# Reworking a nanobody against an orphan protein from *Pseudoalteromonas tunicata*

Target, possibly one domain of the full protein: MKKTDKKMNTAVIKQLNALCDELTFTLTGFRYVSHTLEAKSTQYAITVLLYFDTPENKDAAQLKKGEIVALIQSLLLPTGLTVNEKEIKWLIE

Starting nanobody, the first incumbent: QVQLVESGGGLVQAGGSLRLSCAASESISSFFAMGWFRQAPGPEREFVATIFDEGDITYYRNSVKGRFTISRDNAKNTVYLQMNNMKPEDTAVYYCAASRTFPSAPREGFDYWGQGTQVTVSS

Folding the sequences together gives this model.
Amino acid sequence: MKKTDKKMNTAVIKQLNALCDELTFTLTGFRYVSHTLEAKSTQYAITVLLYFDTPENKDAAQLKKGEIVALIQSLLLPTGLTVNEKEIKWLIE
Amino acid sequence: QVQLVESGGGLVQAGGSLRLSCAASESISSFFAMGWFRQAPGPEREFVATIFDEGDITYYRNSVKGRFTISRDNAKNTVYLQMNNMKPEDTAVYYCAASRTFPSAPREGFDYWGQGTQVTVSS
């Protein structure tokens, strides 16, 4: 694993911990955030994983999808990664 | 063949503390992530904490944040979970897990698992 890949992963984790703090405050039933980061030849592919306690709470959170996507984009801006709806997975623990 | 062996489980009163250890059969610096999961009777195995290589960056389940601390000692090939201010809902079998997949945070990405250690919190 390259040193630059570890630095990117660390930067992502830092920003996603801030996301976790915000979502814990604003979303009923939110449990934790996780991610994957795959190094491609010229860029990274990221997936952001959001975990909820029940399908009902996950579905309620998805009604706020536009706000949550915008928050993730803002938090990840320092990393240079672009995240849209397709890179976000909404899961039950 | 990677082996992870948990220890330190037991019975504790609510509000008490325990420290779990996970000894690895090879250098823990070979993993990109190590973590703790737990399973109570009935429900599926749930995430507790992850620590990434170099030891300073972590994820926590929000219900344990501020109470639990994951750490590692590369010299001892051991990952720890310090559990403070324990509550009855922390009662579970705790599993150590490790991943070589870069980067890994989701539970499906953990390839190596320990046998588990029972933690019981009495009210």

Every structure and every binding outcome here is computed, not measured, so read each effect as a prediction.

## F102V

F102 sits in CDR3 and packs against the target's M1, D5 and N9. What happens when valine takes its place?

Predicted binding is weaker, and the incumbent stays. V102 touches T36 instead of the F102 contacts. Nearby, the binder's F32 gains N9, while D53 no longer packs against K6. The likely reason is size: valine is smaller than phenylalanine and has no aromatic ring.

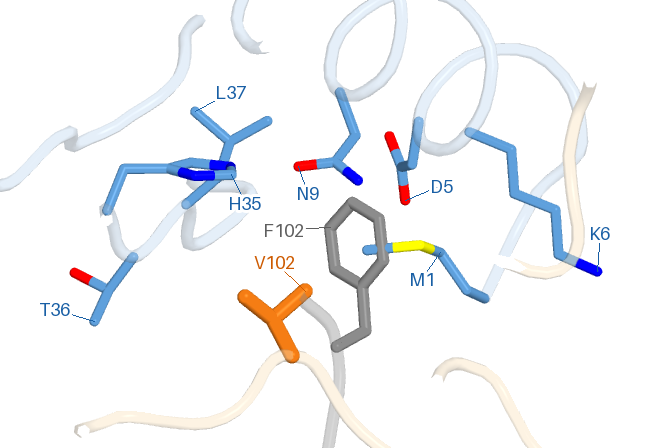
Close-up of F102V, with the old side chain in gray, the new one in orange and target residues including M1, D5, N9 and T36 in blue. The close-ups each come from a single predicted structure, whose polar contacts are dashed; a bond that most other predictions lack is treated as absent in the text.

## P103I

Next door in CDR3, P103 packs against the target's T36 and L37. Can isoleucine hold the same patch?

The incumbent survives this round too, as predicted binding is weaker. I103 only grazes H35, T36 and L37, and D53 again stops packing against K6. Isoleucine is no less greasy than proline, so the looser contact probably reflects a poorer fit rather than a change in polarity.

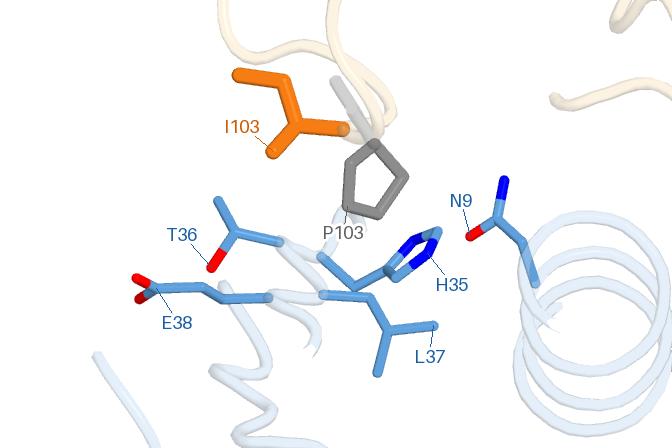
Close-up of P103I, with the target's H35, T36 and L37 among the residues drawn.

## F52L

F52, in CDR2, packs against the target's I13. Does leucine, also hydrophobic but without a ring, do the same job?

Predicted binding is far weaker, so F52 stays. The model no longer places residue 52 with any confidence, which leaves no reliable contacts to compare. One inference is that greasiness alone is not enough here and the aromatic ring matters.

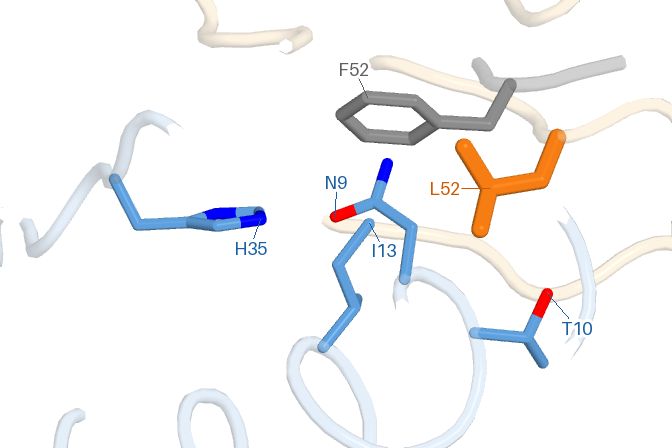
Close-up of F52L, with the target's N9, T10, I13 and H35 drawn.

## T58A

T58 is also in CDR2. Its backbone hydrogen-bonds to the target's N17, but its side chain has no listed contact. What does trimming it to alanine do?

Predicted binding is stronger, and the nanobody carrying A58 becomes the incumbent. The backbone hydrogen bond to N17 remains, as expected for a bond that does not use the side chain. The binder's N62 loses its side-chain hydrogen bond to the backbone of R31. Nothing in the contacts explains the gain.

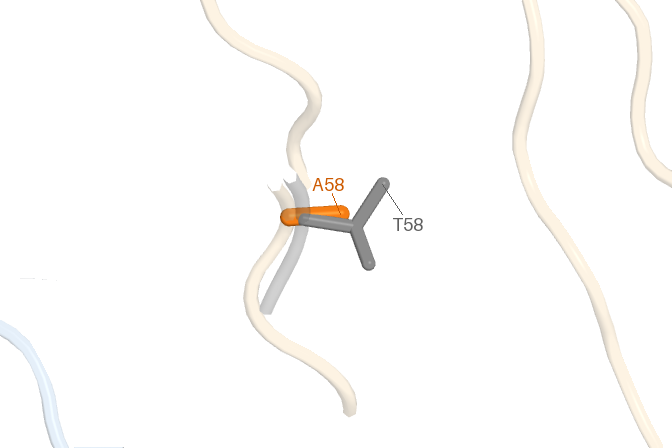
Close-up of T58A, where no target residue is close enough to be drawn.

## A105P

A105, in CDR3, lightly touches the target's Y51. Does proline, a more rigid residue, change anything?

Predicted binding is about the same, so the incumbent keeps A105. P105 makes the same light touch on Y51. Elsewhere, K65 of the binder loses a side-chain hydrogen bond to the backbone of N17, with no visible penalty overall.

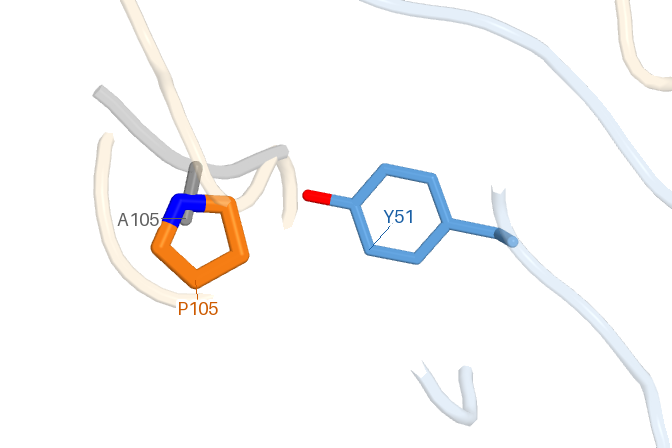
Close-up of A105P, with the target's Y51 drawn.

## F52L, with A58 in place

F52 still packs against the target's I13. Does the leucine substitution fare differently now that the incumbent carries A58?

It does not: predicted binding is again far weaker, and F52 stays. Residue 52 once more lacks a dependable placement. The same result on two backgrounds strengthens the inference that this spot needs an aromatic side chain.

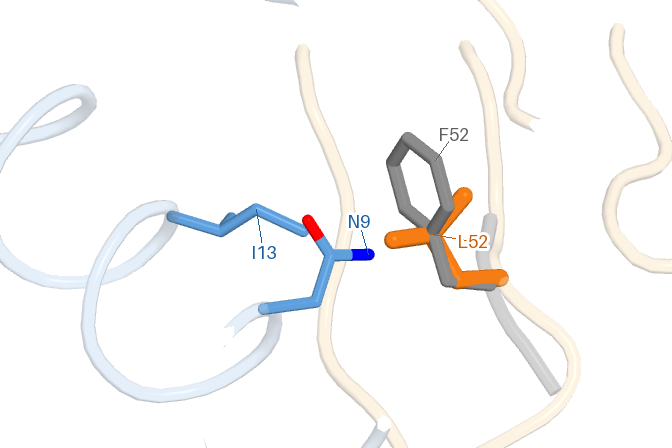
Close-up of F52L on the newer incumbent, with the target's N9 and I13 drawn.

## S104N + P106G

This round changes two CDR3 residues. S104 brushes the target's T36 and L49, and P106 packs against Y32 and Y51. How does the pair do with asparagine and glycine?

Predicted binding is unchanged, near enough, and the incumbent is kept. N104 packs more firmly on T36, while G106 just skims Y32, S34 and Y51. The binder's N62 also regains its hydrogen bond to the backbone of R31. These gains and losses may offset each other, but the round cannot separate the two substitutions.

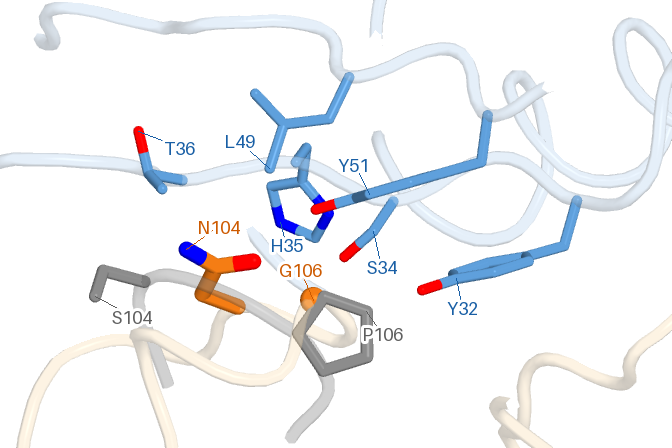
Close-up of S104N + P106G, with target residues including Y32, T36, L49 and Y51 drawn.

## Y59I

Y59, in CDR2, packs against the target's I13, L16, V33, S34 and H35, and hydrogen-bonds to H35. Can isoleucine cover that ground?

Predicted binding is far weaker, and Y59 remains. I59 makes only slight contact with I13, N17 and V33. The binder's F102 gains M1 but loses T36. Isoleucine offers neither an aromatic ring nor a hydroxyl, which probably explains the lost packing and hydrogen bond.

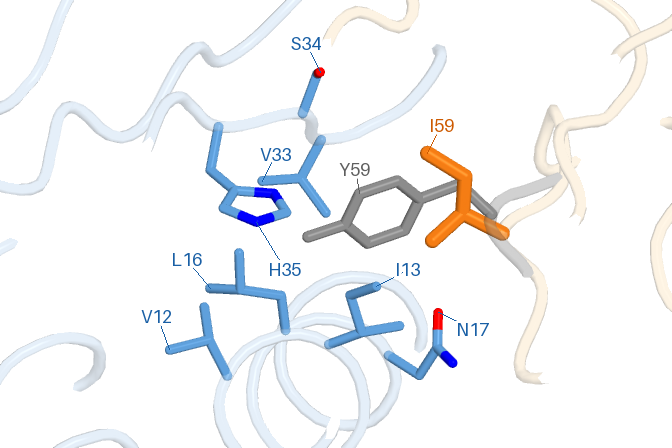
Close-up of Y59I, with target residues including I13, L16, V33, S34 and H35 drawn.

## Y59R

The same tyrosine, with the same contacts, now gives way to arginine. Could a long, charged side chain replace it?

Predicted binding is weaker, though the drop is smaller than with isoleucine, and the incumbent stands. R59 hydrogen-bonds to S34, H35 and the backbone of V33, and packs against S34. It no longer packs on I13 or L16, and F102 loses T36. Polar bonds seem unable to make up for the missing hydrophobic contact.

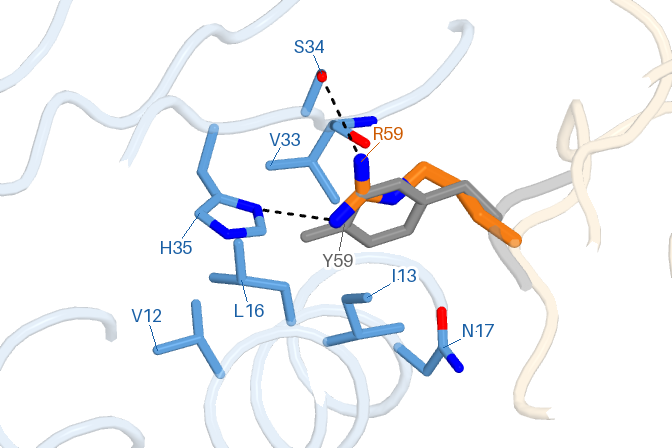
Close-up of Y59R, with target residues including I13, L16, V33, S34 and H35 drawn.

## E54M

E54, in CDR2, packs against the target's K6. Does methionine, which is uncharged, serve as well?

Predicted binding is weaker, so E54 is retained. M54 still packs against K6, and F102 gains M1, so contact alone does not account for the loss. A plausible reason is charge: glutamate is negative and suits a lysine, whereas methionine is neutral.

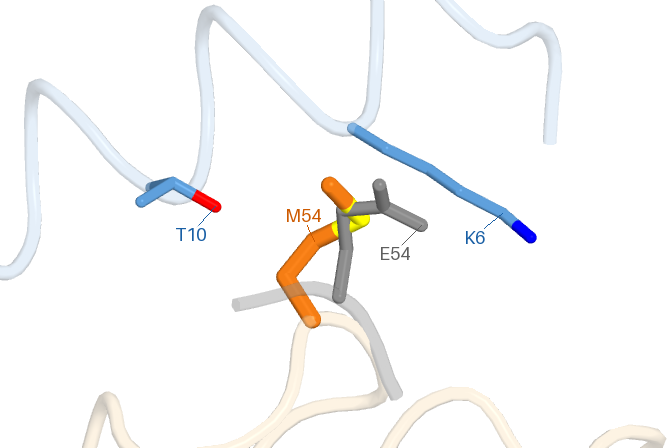
Close-up of E54M, with the target's K6 and T10 drawn.

## F32I + Y59F

F32, in CDR1, packs against the target's M1. Y59 has its broad contacts and the hydrogen bond to H35. What if they become isoleucine and phenylalanine together?

The incumbent holds, with predicted binding far weaker. Neither new side chain is placed with confidence. Phenylalanine lacks tyrosine's hydroxyl and isoleucine lacks a ring, so either loss could contribute; the round does not say which matters more.

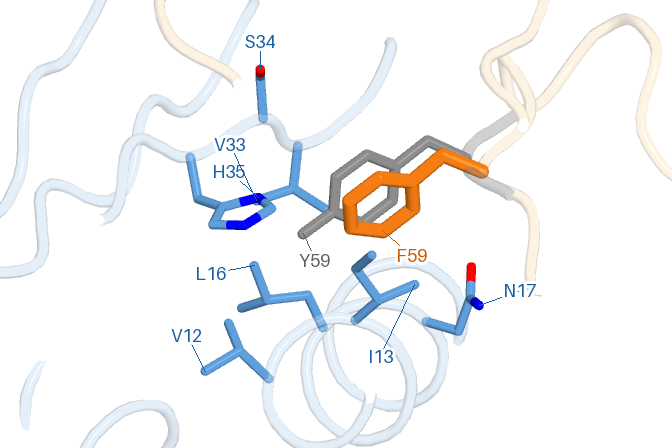
Close-up of Y59F from this paired round, with target residues including I13, L16, V33, S34 and H35 drawn.

## I57V

I57, in CDR2, packs against the target's T10, I13 and K14. Does valine, slightly smaller, keep that contact?

Predicted binding is stronger, and V57 joins A58 in the new incumbent. V57 touches the same three residues. The binder's K65 packs against C20 but loses its hydrogen bond to the backbone of N17. Valine may simply fit a little better, although the contacts do not show why.

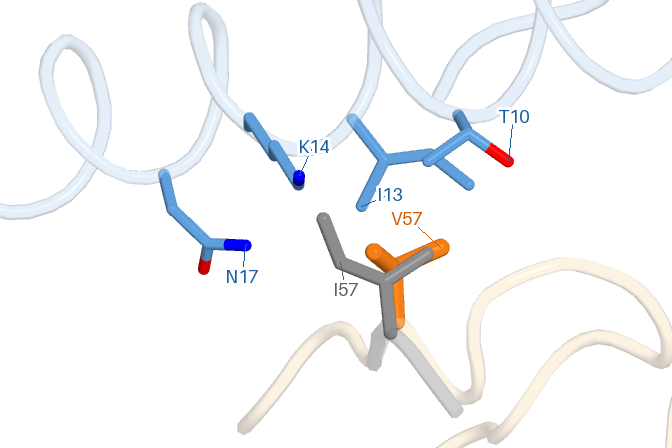
Close-up of I57V, with the target's T10, I13, K14 and N17 drawn.

## V57Y

V57 now packs against the target's T10, I13 and K14. Would a large aromatic side chain reach further?

Predicted binding is far weaker, and V57 stays. Y57 keeps T10 and I13 but loses K14. The backbone hydrogen bond from E54 to T10 disappears, as does K65's contact with C20. Tyrosine is much larger than valine, so crowding is the probable cause.

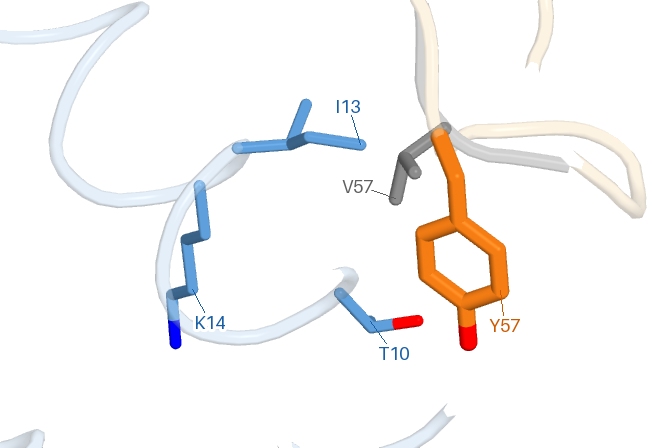
Close-up of V57Y, with the target's T10, I13 and K14 drawn.

## F32Y + A105P

F32 packs against the target's M1, and A105 lightly touches Y51. What do tyrosine and proline do together?

Predicted binding is stronger, and both substitutions enter the incumbent. Y32 of the binder packs against M1 and K6 and hydrogen-bonds to N9; P105 touches L49 and Y51 lightly. E54 gains K7, N62 gains F30, and the S104 side chain hydrogen-bonds to the backbone of H35. In return, F102 loses T36 and P106 loses the target's Y32. A105P alone made no real difference earlier, which points towards the added hydroxyl of Y32, but F32Y is not tested alone.

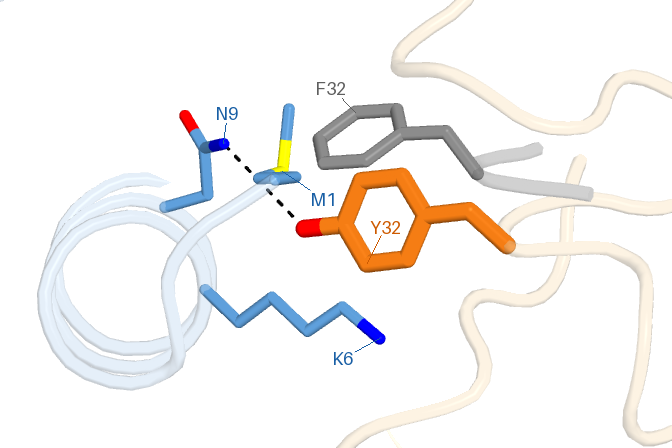
Close-up of F32Y from this paired round, with the target's M1, K6 and N9 drawn.

## F102Q

F102 now packs against the target's N9 and H35. Can a polar glutamine work there?

Predicted binding is weaker, and F102 stays. Q102 packs against T36 and L37 and hydrogen-bonds to the backbone of L37, yet the N9 and H35 contacts go. The binder's Y32 loses K6, E54 loses K7 and N62 loses F30. As with valine, the missing aromatic bulk is a likely reason.

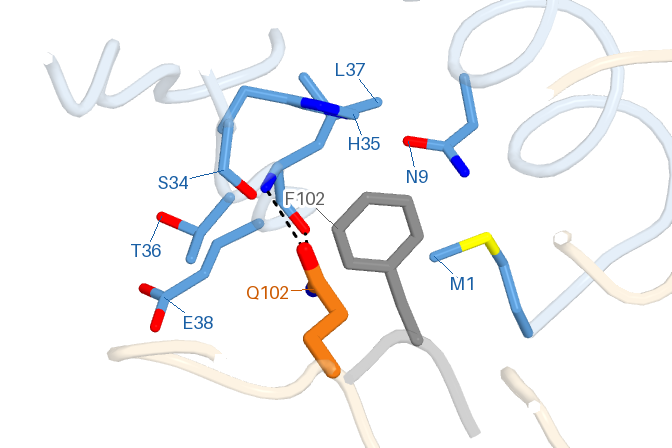
Close-up of F102Q, with target residues including N9, H35, T36 and L37 drawn.

## D53Q + Y59I

D53, in CDR2, forms a salt bridge with the target's K6, and Y59 keeps its packing and its hydrogen bond to H35. What follows when glutamine and isoleucine replace them?

Predicted binding is far weaker, and neither substitution is kept. Q53 hydrogen-bonds to K6 but, being neutral, cannot form the salt bridge. I59 packs only on I13. Y59I is just as damaging alone in the earlier round, so the cost of D53Q remains unclear.

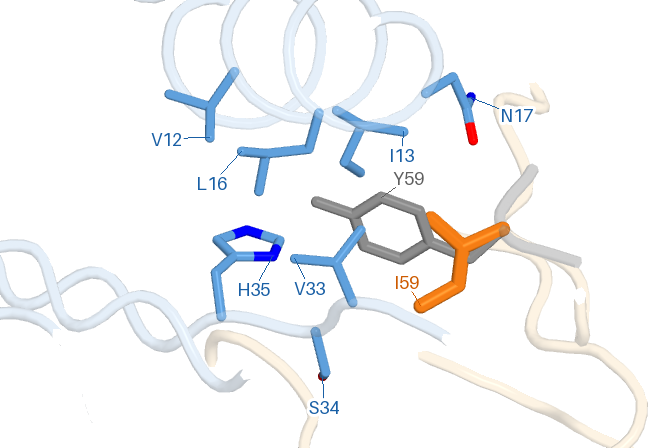
Close-up of Y59I from this paired round, with target residues including I13, L16, V33, S34 and H35 drawn.

## Y59W

Y59 has the same contacts as before. Is tryptophan, a larger aromatic, an acceptable stand-in?

Predicted binding is far weaker, so the incumbent is unchanged. The model gives no trustworthy position for W59. Tryptophan is bulkier and lacks tyrosine's hydroxyl, and either difference could be to blame.

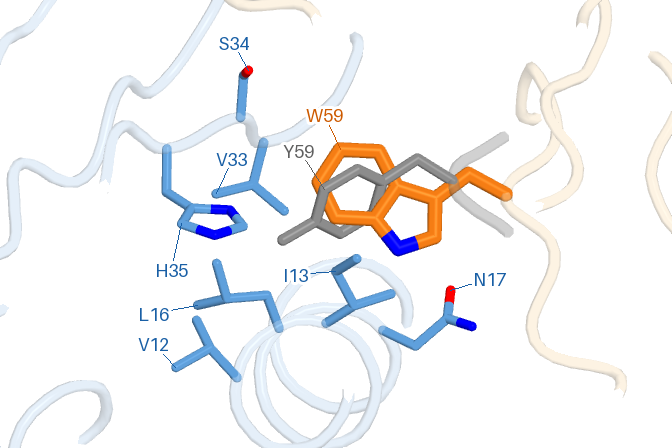
Close-up of Y59W, with target residues including I13, L16, V33, S34 and H35 drawn.

## The best design

The last incumbent is the best overall. It carries F32Y, I57V, T58A and A105P, and its predicted binding is far stronger than the start's.

Final nanobody: QVQLVESGGGLVQAGGSLRLSCAASESISSFYAMGWFRQAPGPEREFVATIFDEGDVAYYRNSVKGRFTISRDNAKNTVYLQMNNMKPEDTAVYYCAASRTFPSPPREGFDYWGQGTQVTVSS

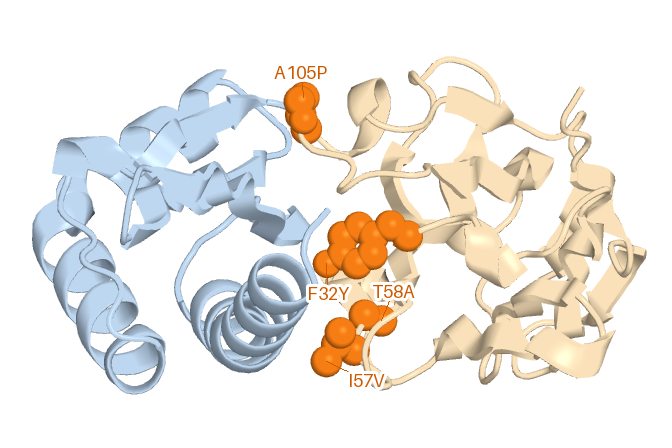
The whole final complex, with the target in pale blue, the binder in pale orange and the side chains that differ from the start as orange spheres.

## What this target wants from a binder

The predictions favor a CDR2 built around Y59. Isoleucine, arginine and tryptophan all weaken binding there, and phenylalanine fails in a paired round, so both the ring and the hydroxyl appear useful. F52 also looks best left aromatic, since leucine fails twice. Position 57 favors a small, branched hydrophobic residue and not a bulky tyrosine, while position 58 does well with alanine.

Near the target's K6, negative charge looks worth keeping: E54M weakens binding, and D53 forms a salt bridge, though D53 is never tested alone. In CDR1, tyrosine at 32 is promising, with the doubt that it arrives alongside A105P.

In CDR3, F102 favors its large aromatic side chain over valine or glutamine, and P103 is better kept than swapped for isoleucine. Positions 104, 105 and 106 seem more tolerant, though 104 and 106 are tested only together. The framework contacts, including R61's salt bridge with E93 and K65's with D21, are never varied, so their importance remains open.